Biochemist: This site on HupH, a hydrogenase expression protein from Pseudomonadota, sets greasy leucine and phenylalanine side chains beside acidic glutamates. How does a nanobody cover the one kind while satisfying the other?

The target's C-terminal domain-containing sequence is: MGCEVSASCGTEIETGNTLPILHEIQHALQRLIKEGETTTIDLRAIPLAPGEEQRLETLLGQGEVKAQVDALGETTIQECGVAGVWLITHFNSEEEILGKFIEVTSMPSILESQHEDIREGVEQLSRLLNQAQ

The starting nanobody is: QVQLVESGGGLVQPGGSLRLSCAASGSISSFNAIGWYRQAPGEQRESVASMNSEGSTTYADSVKGRFTISRDNAKNTVALQMNSLKPEDTAVYYCHAAKLYASGPEQYWGQGTQVTVSS

A model of the two together, with the target as the first chain:
Amino acid sequence: MGCEVSASCGTEIETGNTLPILHEIQHALQRLIKEGETTTIDLRAIPLAPGEEQRLETLLGQGEVKAQVDALGETTIQECGVAGVWLITHFNSEEEILGKFIEVTSMPSILESQHEDIREGVEQLSRLLNQAQ
Amino acid sequence: QVQLVESGGGLVQPGGSLRLSCAASGSISSFNAIGWYRQAPGEQRESVASMNSEGSTTYADSVKGRFTISRDNAKNTVALQMNSLKPEDTAVYYCHAAKLYASGPEQYWGQGTQVTVSS
């Protein structure tokens, strides 16, 4: 950048990555509309100051759909205020964030039941029906 | 194919110490979480200690101050130092690692090592 004075430019130490991430999301949305292509951005793989991450989430906003999956701990899936953009946060059992992703898609992949699980579900329901007799 | 192998379990008297070690076949720095779970007979497997990719540690309340997790990236090992052991620490201890994706966690487990704390 143009500032040669060490840290005296008058701004916080920020990575500057919030705006590029928003542009990546914009491009991902265009690919989703035009080609049905889904995109995943691993926010942990991008250097972000704590204030930058919070600002990004504030700018994206919250939509009306929220889901939760229990795995290693809670995983939250929140639709952002921008349709087709989803924030996925993985926690451990102590509520520490282990991972955070943005997925640009009509339907987050974590919410889809896998074929193998559905097949097992058929057998499980058969067992329940036998017990109810 | 990630493989995790525990060692260091055994029989120890109350108040004693034991050090568990877990060797990984892949780079442990690539996991979002690595650590230790335990399971006593008839109980659910519970988290004991874990470390995230940045080195931050998390402990179950029942072991805080007594157990210490550490890792050695060069040797691809994670260790659990267990001090002031109590009979209620008796369990099979499992090494656990996870990689996280938007589609969910991918989990890896060791076969477990028995820790028995008794007179």

Structural biologist: The structures and binding effects that follow may be plausible, but all are computed, not measured. Numbering is sequential along each chain, with no antibody scheme. At the outset, the binder's CDR3 lies against target Leu72, His90 and Phe101, while CDR2 meets target Glu94 and Glu96. Each candidate is compared with the parent, the best design so far.

Biochemist: What does Ser103Ala do? That CDR3 serine grazes target Ser109 and Ile110.

Structural biologist: Predicted binding is essentially unchanged, so the parent stays. Alanine keeps the light touch, and binder Ala98 now rests on target Leu72. The hydroxyl seems dispensable.

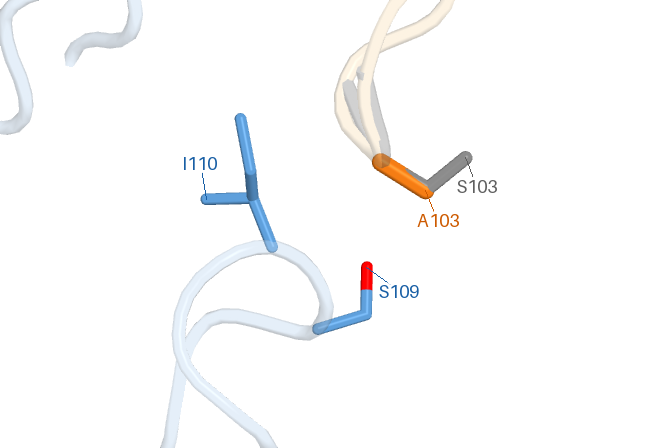
Ser103Ala near target Ser109 and Ile110, with the old side chain gray, the new one orange and target residues blue. Here and below, any dashes link polar atoms that lie close in one sampled model; a bond that most other predictions lack is treated as absent in the text.

Biochemist: And Tyr59Glu, in CDR2, where the tyrosine brushes target Glu94?

Structural biologist: It brings a predicted loss, with no reliable placement of the binder. Adding negative charge near an acidic loop may be unfavorable, as may losing the ring.

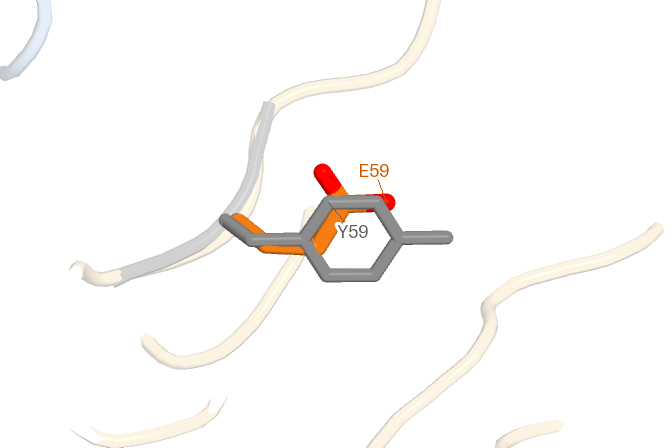
Tyr59Glu laid onto the parent's pose, with no target residue close enough to draw.

Biochemist: Take Thr58Ser/Tyr59Lys/Ser103Leu. Thr58 rests against target Glu94, and the other two make only glancing contacts.

Structural biologist: Predicted binding is much weaker, and the pose is uncertain. A lysine might seem suited to an acidic loop, but its effect cannot be separated from the others.

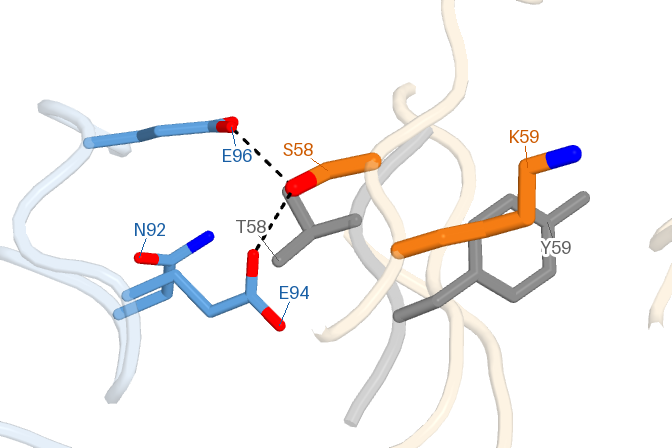
Thr58Ser and Tyr59Lys with target Asn92, Glu94 and Glu96.

Biochemist: What about Asn52Pro/Tyr59Ser/His96Thr? Binder Asn52 skims target Glu96 and Leu98, Tyr59 skims Glu94, and binder His96 skims Leu72.

Structural biologist: That gives a large predicted loss and no dependable pose. Proline could distort CDR2, though every candidate replacing Tyr59 has also fared poorly.

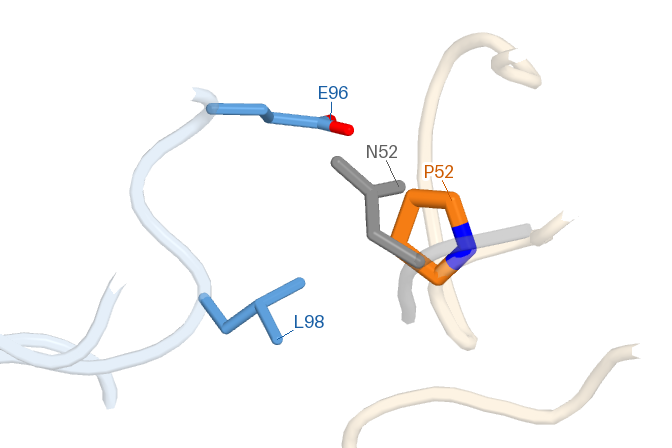
Asn52Pro laid onto the parent's pose, beside target Glu96 and Leu98.

Biochemist: In Ala33Gly/Ser53Arg/Ala102Arg, the first two positions lack steady contacts, while Ala102 sits against target Phe101 and Glu103.

Structural biologist: The combination is expected to hurt badly, and no convincing pose emerges. Arginine could in principle pair with Glu103, but may not fit where alanine does. Either of the other swaps could also be responsible.

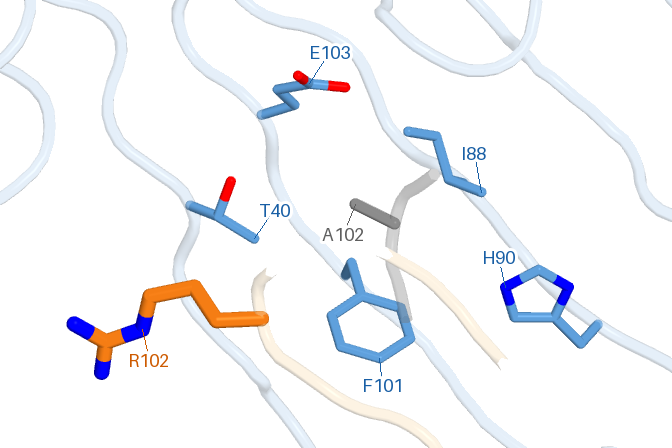
Ala102Arg laid onto the parent's pose, among target Thr40, Ile88, His90, Phe101 and Glu103.

Biochemist: How does Asn32Trp fare? This CDR1 asparagine just reaches target Leu98.

Structural biologist: The predicted loss is large, with the binder's position unresolved. The indole is probably too bulky so near the target's strand.

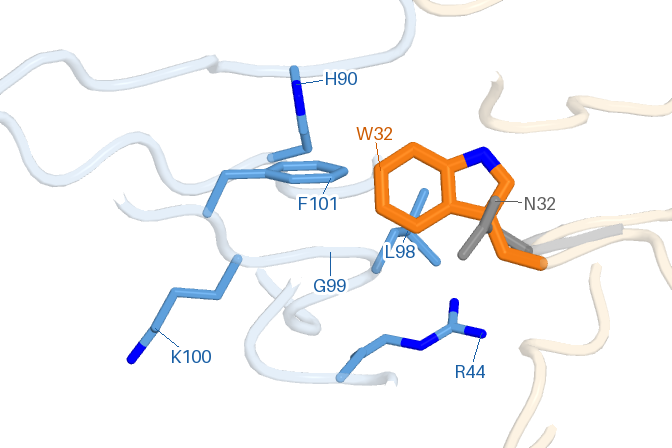
Asn32Trp laid onto the parent's pose, near target Arg44, His90, Leu98, Gly99, Lys100 and Phe101.

Biochemist: Ser103Ile returns to the serine bordering target Ser109 and Ile110.

Structural biologist: Here predicted binding is weaker, and the pose is unreliable. Since alanine is tolerated, the trouble is probably the added branched bulk.

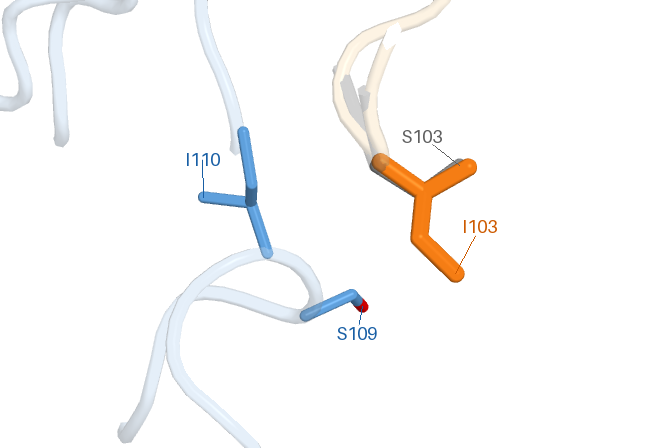
Ser103Ile beside target Ser109 and Ile110.

Biochemist: What of Ala98Leu, in the binder's CDR3? The alanine lightly contacts target Leu72.

Structural biologist: It is expected to hurt, and yields no trustworthy pose. Leucine matches its neighbor chemically, but there may be room for little more than a methyl group.

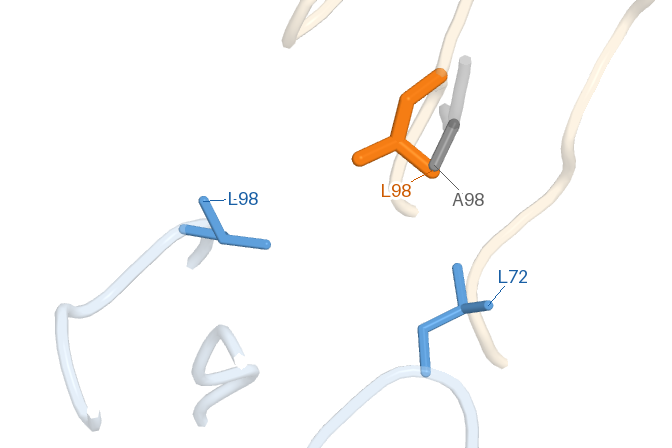
Binder swap Ala98Leu with target Leu72 and Leu98.

Biochemist: Leu100Ser changes a CDR3 residue nestled against target His90, Leu98 and Phe101.

Structural biologist: Predicted binding falls sharply, with no settled pose. Serine is too short and polar to cover that patch, which suggests that the leucine is a hydrophobic anchor.

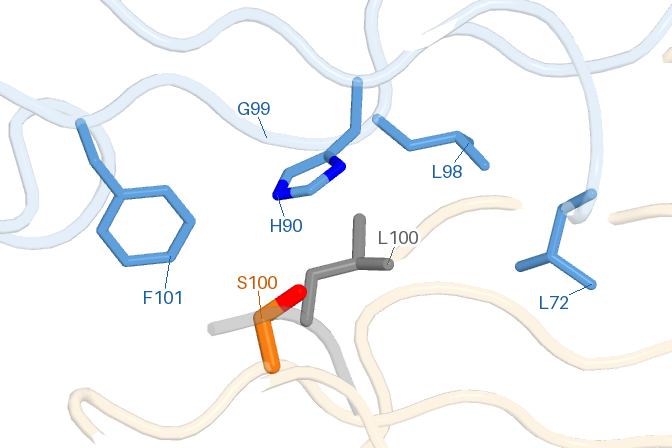
Leu100Ser laid onto the parent's pose, facing target Leu72, His90, Leu98, Gly99 and Phe101.

Biochemist: And Asn52His, at the CDR2 position that skims target Glu96 and Leu98?

Structural biologist: The prediction is about level, so the parent is retained. Histidine hydrogen-bonds to target Asn92 and lies against it and Leu98. These added contacts bring no evident benefit, perhaps because burying a polar ring has its own cost.

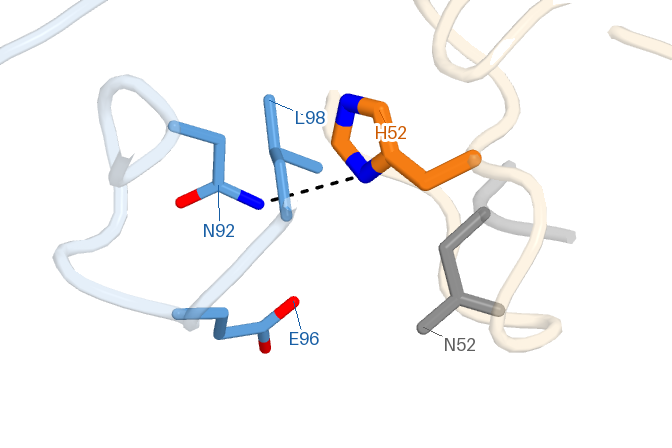
Asn52His with target Asn92, Glu96 and Leu98.

Biochemist: What happens with Ser103Val, again next to target Ser109 and Ile110?

Structural biologist: There is a large predicted loss and no credible pose. Valine fares worse than the bigger isoleucine, so size alone cannot explain it. Both branch at the beta carbon, which this loop may accommodate poorly.

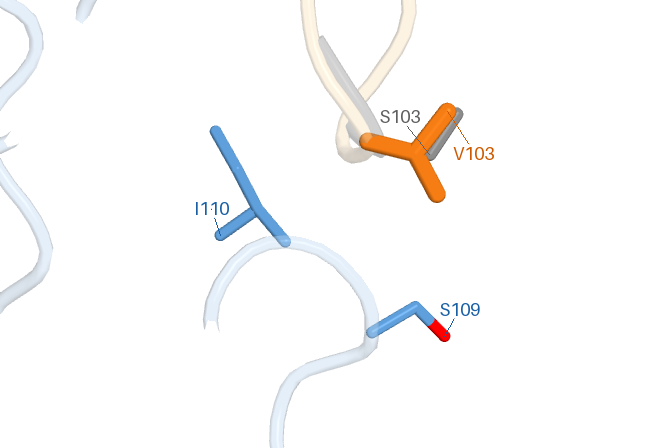
Ser103Val beside target Ser109 and Ile110.

Biochemist: Consider Ile34Val/Ser56Arg/Thr58Asn. Ile34 has no steady contact, Ser56 hydrogen-bonds to target Glu96, and Thr58 leans on Glu94.

Structural biologist: Predicted binding is stronger, and this becomes the parent. Arg56 lies along Glu96 and forms a salt bridge with it. Asn58 keeps the Glu94 contact and adds a hydrogen bond to Glu96, while Val34 makes no steady contact. Positive charge and hydrogen-bond donors plausibly suit this acidic loop, though no single swap can be credited.

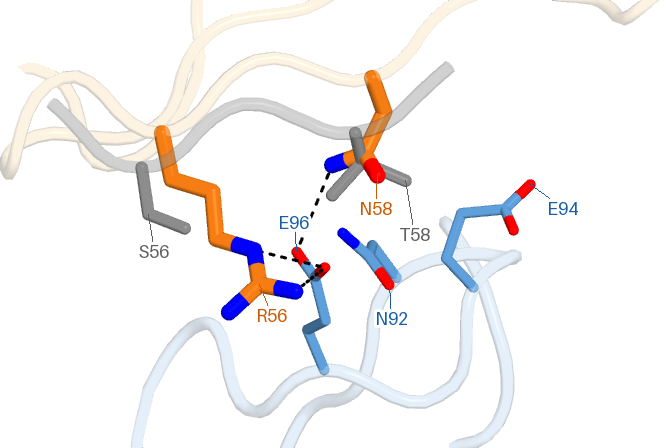
Thr58Asn and Ser56Arg with target Asn92, Glu94 and Glu96.

Biochemist: What does Ala33Leu do to that parent? The CDR1 alanine has no steady partner on the target.

Structural biologist: It gives a predicted gain and is carried forward. The leucine reaches target Leu98, probably extending the hydrophobic contact across a gap that alanine leaves open.

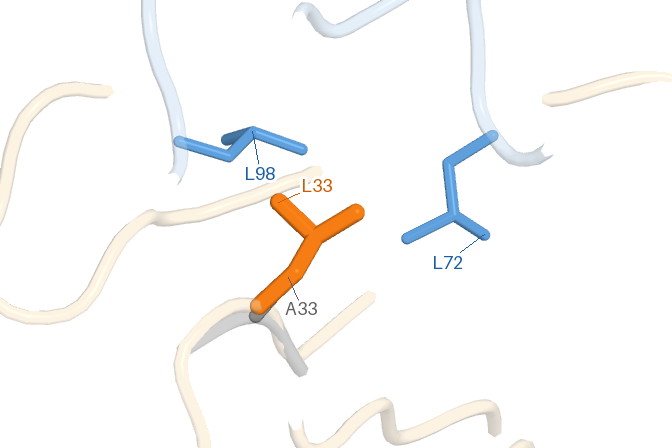
Ala33Leu with target Leu72 and Leu98.

Biochemist: Asn58Arg replaces the residue that touches target Glu94 and hydrogen-bonds to Glu96.

Structural biologist: That swap is expected to hurt, so Asn58 stays. Arginine still touches Glu94 and forms a salt bridge with it, but the bond to Glu96 disappears. An exposed ion pair may not repay that loss, especially with Arg56 already nearby.

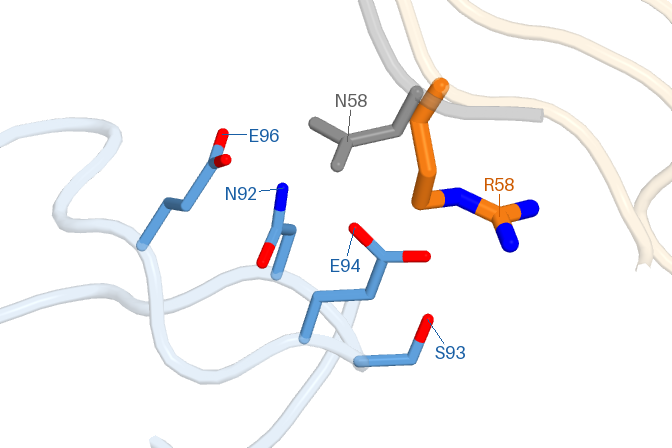
Asn58Arg with target Asn92, Ser93, Glu94 and Glu96.

Biochemist: How about Tyr101Phe/Ala102Ser/Pro105Ile in CDR3? Binder Tyr101 hydrogen-bonds through its backbone to target His90, Ala102 touches target Phe101, and Pro105 covers Ala71 and Leu72.

Structural biologist: Predicted binding hardly moves, and the swaps are not kept. The backbone bond survives, as it needs no tyrosine hydroxyl. Ser102 stays against target Phe101 and adds hydrogen bonds to Thr40 and Glu103. Ile105 holds Leu72 and trades Ala71 for His90, while binder Ala98 loses its packing against Leu72. The gains and losses may cancel.

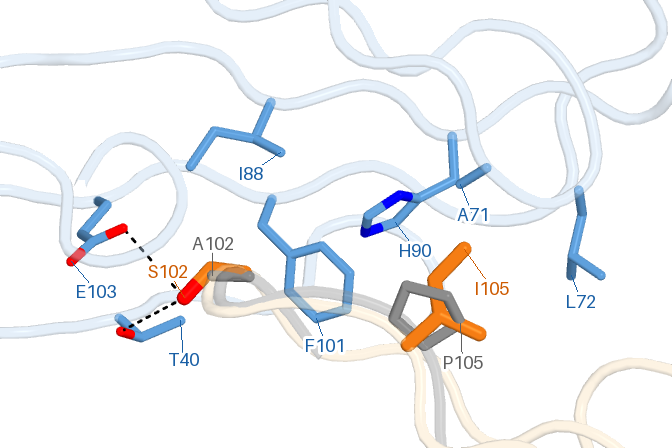
Ala102Ser and Pro105Ile with target Thr40, Ala71, Leu72, Ile88, His90, Phe101 and Glu103.

Biochemist: And Glu54Asp? That CDR2 glutamate makes no steady contact with the target.

Structural biologist: It is expected to help, and joins the parent. Aspartate has no steady contact either, but binder Asn32 now hydrogen-bonds to the backbone of target Leu98, and Asn52 to target Asn92 and Glu96. The shorter side chain may let the loops settle differently, although the mechanism is unclear.

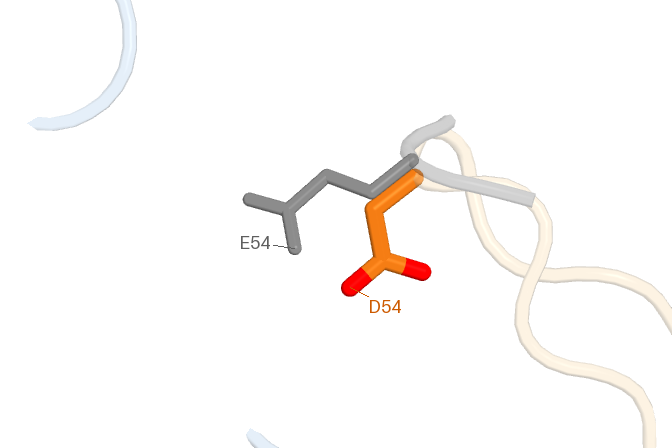
Glu54Asp, with no target residue close enough to draw.

Biochemist: Which design comes out best overall?

Structural biologist: The one carrying Ala33Leu/Ile34Val/Glu54Asp/Ser56Arg/Thr58Asn. Its predicted binding is much stronger than that of the starting nanobody, with moderate confidence in the interface. In this model Arg56 still lies against target Glu96, but the salt bridge is not evident.

Its sequence is: QVQLVESGGGLVQPGGSLRLSCAASGSISSFNLVGWYRQAPGEQRESVASMNSDGRTNYADSVKGRFTISRDNAKNTVALQMNSLKPEDTAVYYCHAAKLYASGPEQYWGQGTQVTVSS

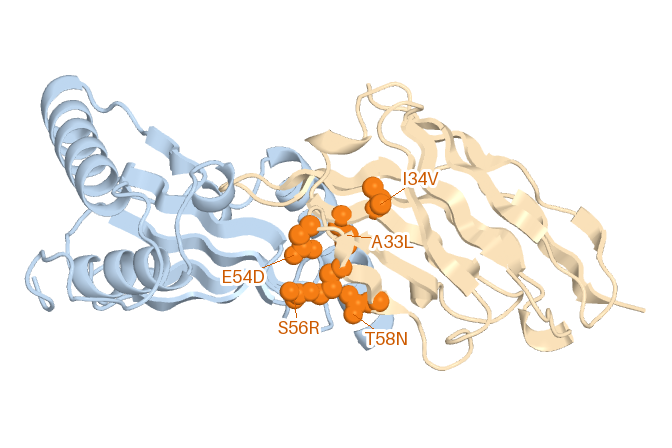
The whole final complex, with the target pale blue, the binder pale orange and side chains that differ from the start as orange spheres.

Biochemist: So what does this target want from a binder?

Structural biologist: The predictions favor hydrophobic cover in the center, with binder Leu100 on target His90, Leu98 and Phe101, and Leu33 on Leu72 and Leu98. Binder Ala98, Pro105 and Gln107 also meet target Leu72, a small residue at 102 fits against target Phe101, and the backbone at binder position 101 bonds to His90.

Around that center they favor polar partners: binder Asn32 for the target's backbone, Asn52 for Asn92 and Glu96, and Arg56 with Asn58 for the acidic loop, supported indirectly by Asp54. They argue against tryptophan at binder position 32, leucine at 98, serine at 100, beta-branched residues at 103 and arginine at 58, and for leaving Tyr59 in place.